A phenylalanine on a strand, with nonpolar neighbours and a fringe of charged residues, marks this site on a glyoxalase from Gammaproteobacteria. The binder is a helical minibinder of 88 residues. All structures and outcomes are computed rather than measured, with each effect judged by comparing predicted interfaces.

Target sequence: MIEINGIAHLGIRIANFDRSIGFYRSLGFELTRDDPAEGVVVLSHPSGVVLNLLDSATSDNGNRNILMDEEQLYPGLTHIALQVADIVTAQREITALGLVITEGPVRFGDGSVSIFFRDPDRNVIELTQPQDNTI

Starting binder: MTLDEFLEEAGLTIFRQSAREVWDEAGGRRLGPEEEARKARKLLRAMRPGRRLVDIIYENPSADESMSAFFRLRHELRRAIRRIVRED

That phenylalanine is target F108, and binder helix 4 covers it with S66, M67 and F70. A binder loop and helix 2 follow the target from V100 to V106. Below, residues belong to the binder unless marked as the target's. Each mutant is made from the best design so far, initially the starting binder.

The first mutant combines E21P and I57Q. E21, in helix 2, forms a salt bridge with target R122, while I57, in helix 3, grazes target V106, R107 and F108. Compared with the start, the pair is predicted to reduce affinity sharply and is dropped. No reliable pose emerges. Proline removes the charge and may distort the helix, though either mutation could be responsible.

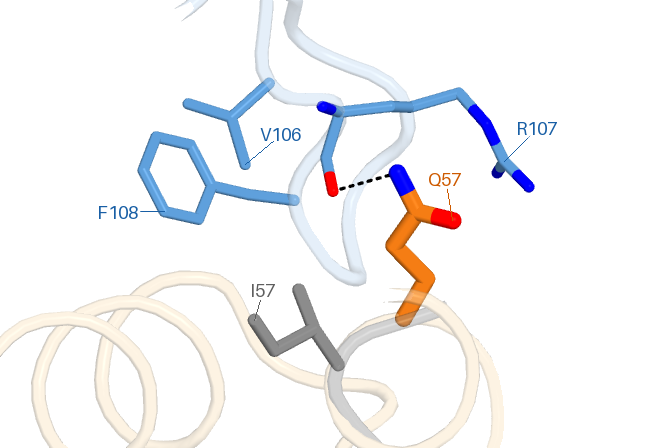
I57Q beside target V106, R107 and F108, with the old side chain in gray, the new one in orange and target residues in blue. Each close-up shows one of several predicted models, with close polar atoms joined by dashes; the text goes by what most predictions agree on, which may be fewer bonds.

M67F puts a ring on helix 4 where methionine rests against target F108. Its predicted binding is probably indistinguishable from the start, so methionine stays. The ring still meets target F108, while F71 loses target H79. An aromatic side chain seems to offer no net advantage here.

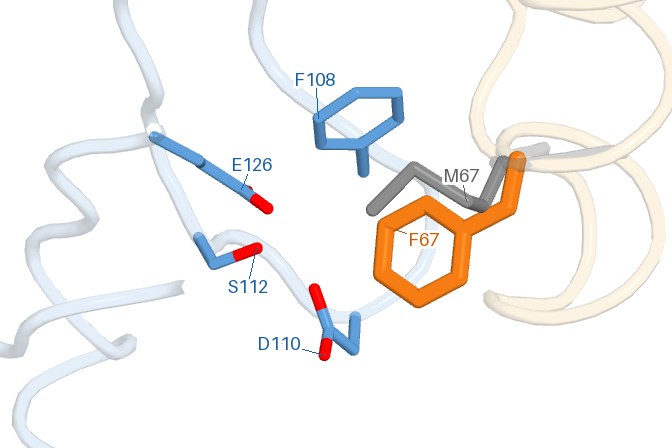
M67F with target F108, D110, S112 and E126.

R30E reverses the charge of a loop residue that has no lasting contact with the target. On this prediction, it would make binding stronger, and it is carried forward. E30 makes no steady contact either, but the interface shifts. I57 gains packing with target F108 and a backbone hydrogen bond to target G109, and M67 reaches target F116. Meanwhile A63, S66 and F70 lose their respective contacts with target D110, G109 and V106. The effect looks indirect, and the contacts do not reveal its cause.

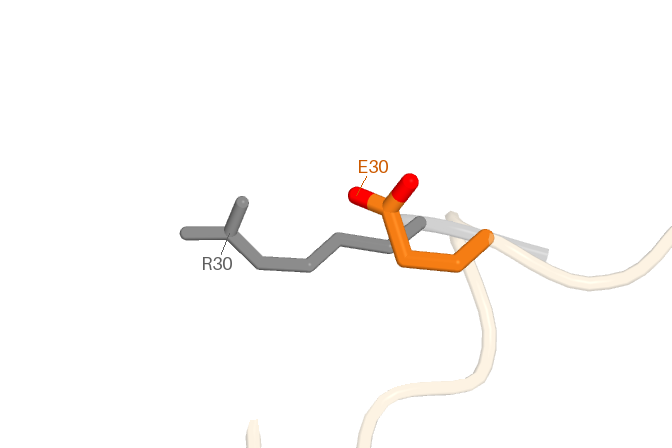
R30E, with no target residue near enough to draw.

Q17L changes a helix 2 residue lying against target V100 and T102, and P61I replaces a loop proline that skims target G109 and D110. Adding both is expected to make binding much weaker, and neither is kept. The binder can no longer be placed with confidence. Losing either the polar amide or the proline's stiffening of the loop might explain this.

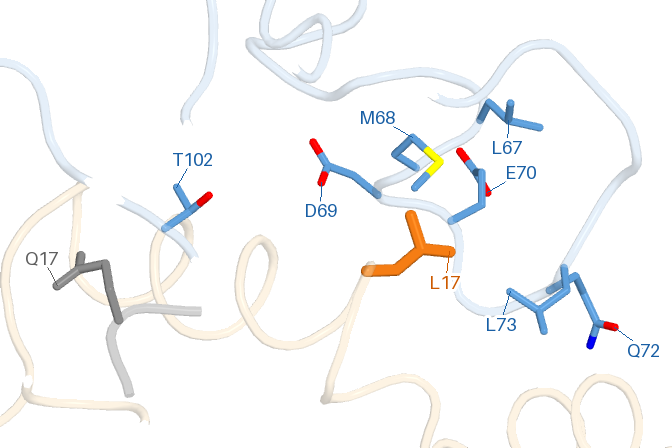
Q17L laid onto the earlier design's pose, with target residues including M68, D69, L73 and T102.

Q17V changes the same glutamine, this time alongside H75K in helix 4, where histidine leans on target L73. The modelled interface is likely far worse than that of the best design so far, and the pair is discarded. Both new side chains keep the old partners. Elsewhere, M67 loses target F116, F71 loses target M68, and the contacts lost with R30E return. Helix 4 may have shifted, but that hardly explains so large a drop.

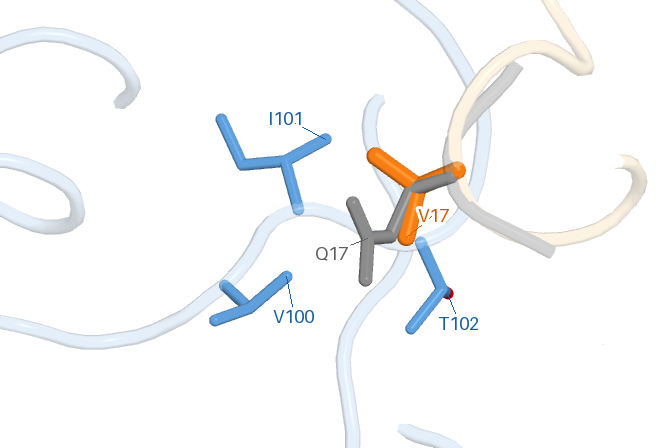
Q17V with target V100, I101 and T102.

F70I removes a helix 4 ring nestled among target E103, F108 and F116. Compared with the best design so far, it is predicted to reduce affinity greatly, so F70 stays. No convincing bound arrangement remains. Since isoleucine is also hydrophobic, this spot probably needs the reach and flat face of the ring.

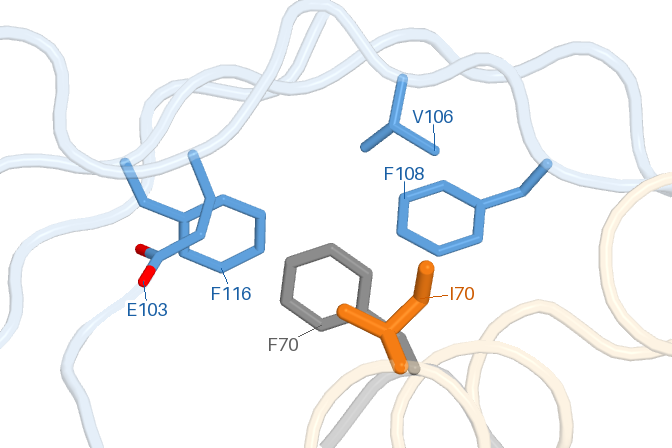
F70I with target E103, V106, F108 and F116.

Q17S shortens the side chain lying on target V100 and T102, while I57M alters the residue holding target F108 and G109. The prediction flags this pair as probably looser, and it is set aside. S17 keeps target T102 and hydrogen bonds to the backbone of target I101. M57 only brushes target R107, without the earlier packing or backbone bond, and M67 loses target F116. These losses plausibly outweigh the serine's new bond.

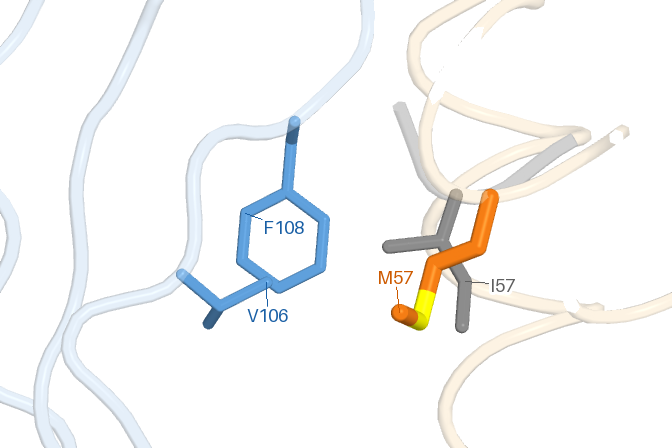
I57M with target V106 and F108.

S18A removes a hydroxyl from helix 2. The serine shares a backbone hydrogen bond with target T102, and both touches and hydrogen bonds to target E103. On this prediction, alanine would make binding weaker, so serine stays. A18 still touches target E103, but both bonds are gone, suggesting that the hydroxyl also helps align the backbones.

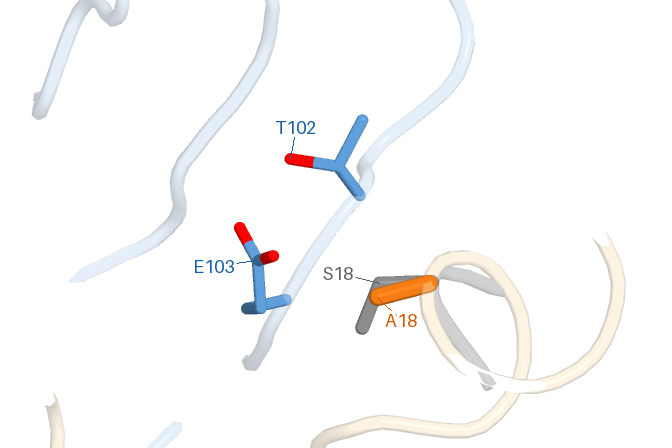
S18A with target T102 and E103.

F70R puts a charge where the ring meets target E103, F108 and F116, and R72Y changes a helix 4 residue at the edge of target L73. Together they are expected to make binding much weaker, and they are dropped. No dependable pose is found. Arginine could in principle pair with target E103, but it probably suits the aromatic neighbours poorly. The share due to R72Y is unknown.

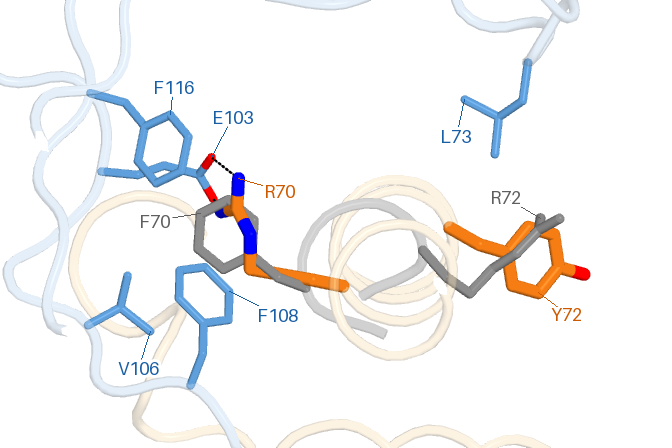
F70R and R72Y with target L73, E103, V106, F108 and F116.

E59K reverses a helix 3 charge that grazes target G109, and F71G strips away a helix 4 ring seated against target M68, H79 and F116. The computed interface is likely far worse than that of the best design so far, and neither is kept. The binder's position becomes uncertain. Glycine removes packing and tends to destabilize helices, which makes it a suspect, although E59K may contribute.

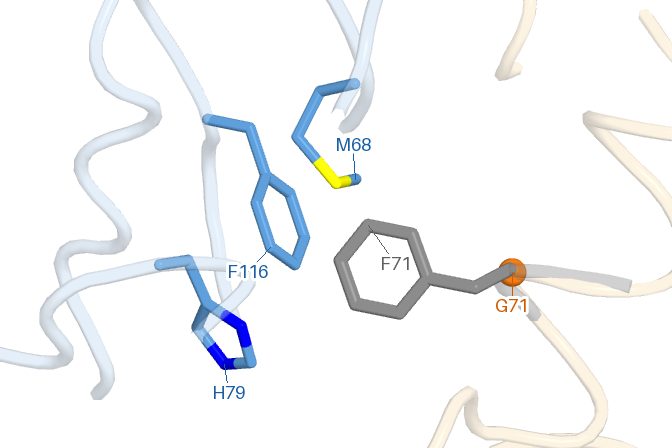
F71G laid onto the earlier design's pose, with target M68, H79 and F116.

N60S changes a loop residue in faint contact with target G109 and D110. It comes with R82F in helix 4, where arginine lies against target E71 and forms a salt bridge with it. Predicted binding is probably indistinguishable from the best design so far, which stands. S60 gains a backbone hydrogen bond with target D110, while F82 hardly reaches target E71. S18 and R78 gain bonds to the backbone of target T102 and D69 respectively, but R78 also sits near the like charge of target R64. Gains and losses may cancel.

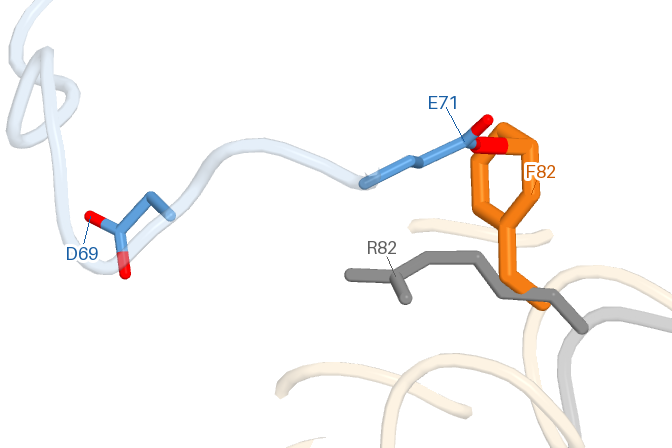
R82F with target D69 and E71.

N60S appears again with R78F, which replaces a helix 4 arginine that only skims target D69. On this prediction, the pair would make binding stronger, and both are carried forward. The bonds from S60 to target D110 and from S18 to target T102 recur. F78 merely brushes target E103, and F71 loses target F116. The added bonds may pay off now that the R82 salt bridge survives and position 78 carries no charge, but neither mutation is tested alone.

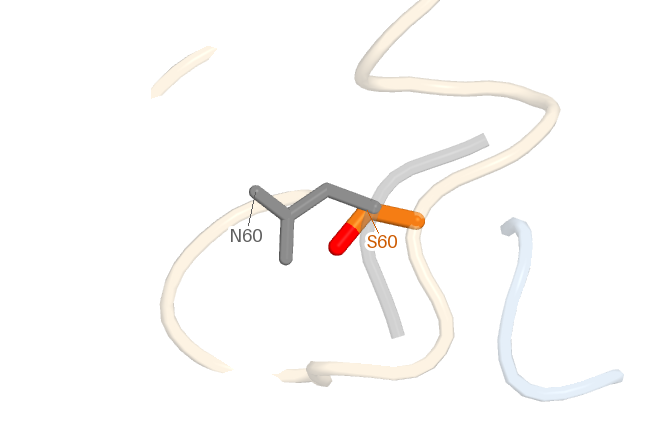
N60S, with no target residue close enough to be shown.

Y58H alters a helix 3 tyrosine lying loosely along target V106 to G109, and M67Q replaces the methionine on target F108 and F116. Compared with the best design so far, the pair is predicted to enhance affinity, and both are kept. H58 hydrogen bonds to the backbone of target R107. Q67 retains only target F108, while F71 regains target F116. The smaller polar ring may fit the strand better, though the credit cannot be divided.

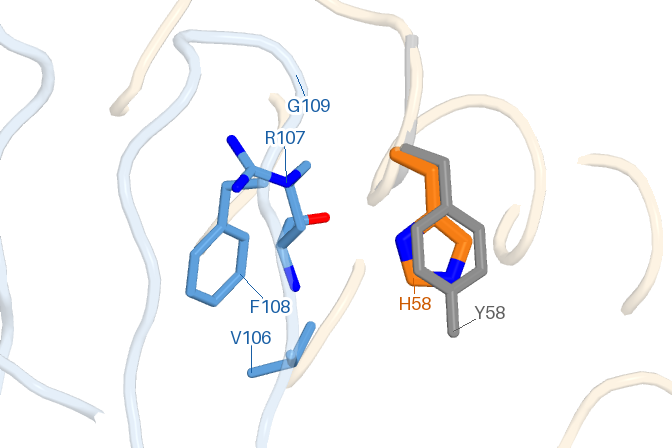
Y58H with target V106, R107, F108 and G109.

F15L trims a loop phenylalanine that rests on target E103. Adding it is expected to make binding weaker, so F15 stays. Leucine touches the same residue, so the contacts do not explain the loss. The broader ring may cover that surface better or steady the loop.

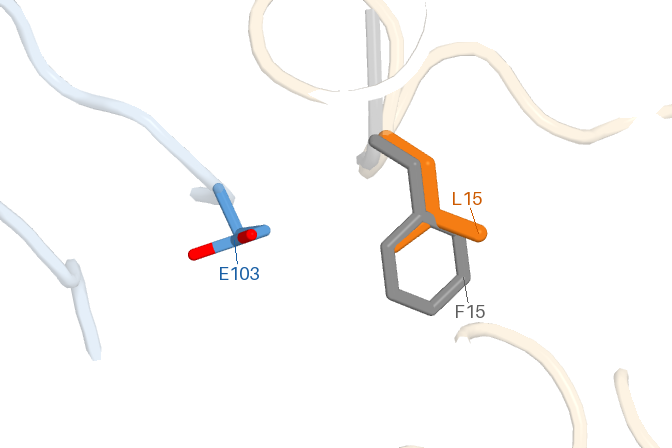
F15L with target E103.

E21D shortens the acid paired with target R122, and I57V shortens the residue on target F108 and G109. The modelled interface is likely equal to that of the best design so far, which is retained. D21 loses the salt bridge and Q17 loses a contact with target I101, while V57 keeps both packing and backbone bond. The bridge appears dispensable, and valine, branched like isoleucine, seems an adequate substitute.

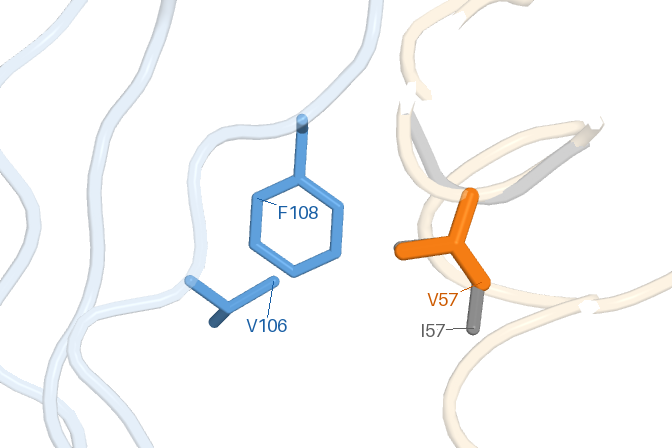
I57V with target V106 and F108.

S60L changes the loop residue whose backbone bonds to target D110, and F70I removes the ring that now contacts target E103, V106, F108 and F116. The pair is predicted to reduce affinity severely and is dropped. No trustworthy pose results. F70I alone behaves this way in an earlier design, so it may suffice here, leaving the effect of S60L unclear.

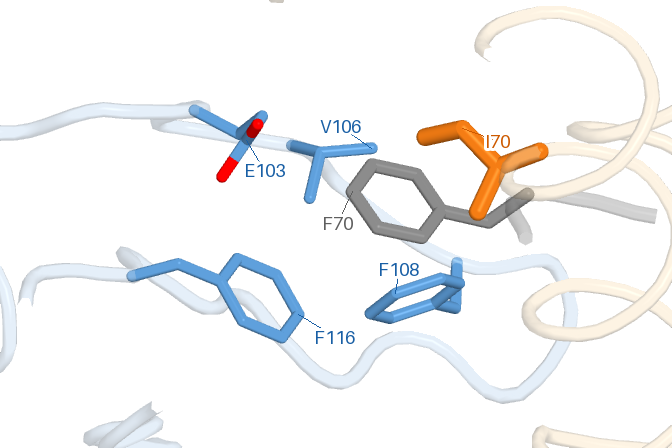
F70I among target E103, V106, F108 and F116.

Q67F and F71V move a ring one turn along helix 4. Beforehand, Q67 touches target F108, and F71 touches target M68, H79 and F116. Predicted binding is probably indistinguishable from the best design so far, and the pair is not adopted. V71 has no steady contact, but F67 spans target H79, F108 and F116, apparently taking over much of the lost packing.

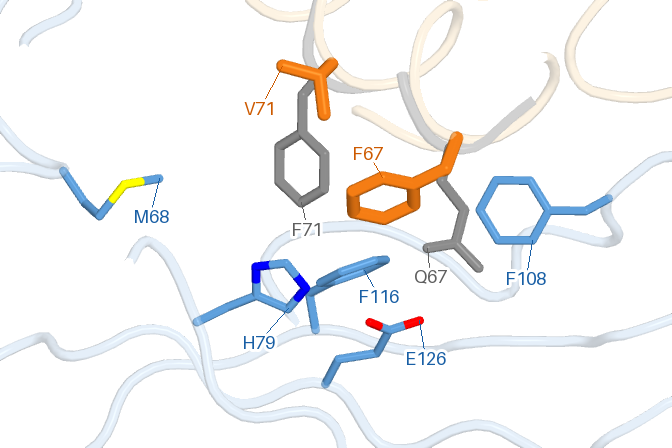
Q67F and F71V with target M68, H79, F108, F116 and E126.

The best design overall carries R30E, Y58H, N60S, M67Q and R78F. Its interface is confidently modelled, and it is predicted to bind far better than the start.

Final binder: MTLDEFLEEAGLTIFRQSAREVWDEAGGRELGPEEEARKARKLLRAMRPGRRLVDIIHESPSADESQSAFFRLRHELFRAIRRIVRED

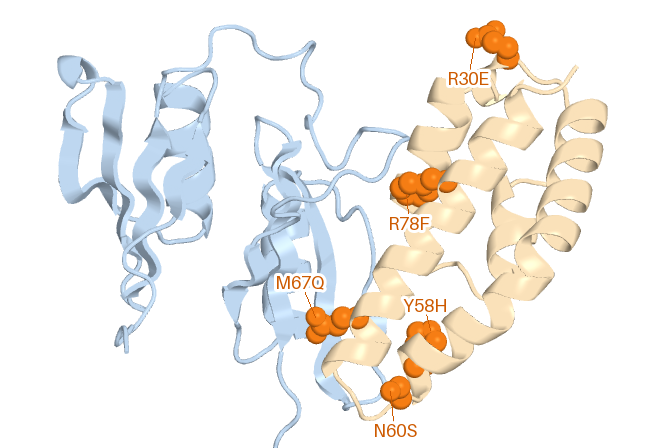
The final complex, with the target in pale blue, the binder in pale orange and side chains that differ from the start as orange spheres.

The predictions favor aromatic packing against target F108 and F116, with phenylalanine at binder position 70 and a second ring at 71, or alternatively at 67. While F71 is present, position 67 accepts methionine, phenylalanine or glutamine. Beside target T102 and E103, they favor the small hydroxyl of S18 and the ring of F15.

Along target R107 to D110, the favored designs bond to the backbone, using isoleucine or valine at 57, histidine at 58 and serine at 60, although this evidence comes from paired mutations. The best design also keeps salt bridges from R74 to target E103 and from R82 and R86 to target E71, whereas the bridge from E21 seems optional. Glutamate is preferred to arginine at 30 despite making no steady contact.

The predictions argue against isoleucine or arginine at 70, alanine at 18 and leucine at 15. With less certainty, they also discourage replacing Q17, removing F71 without a compensating ring, and putting proline or glycine into the interface helices.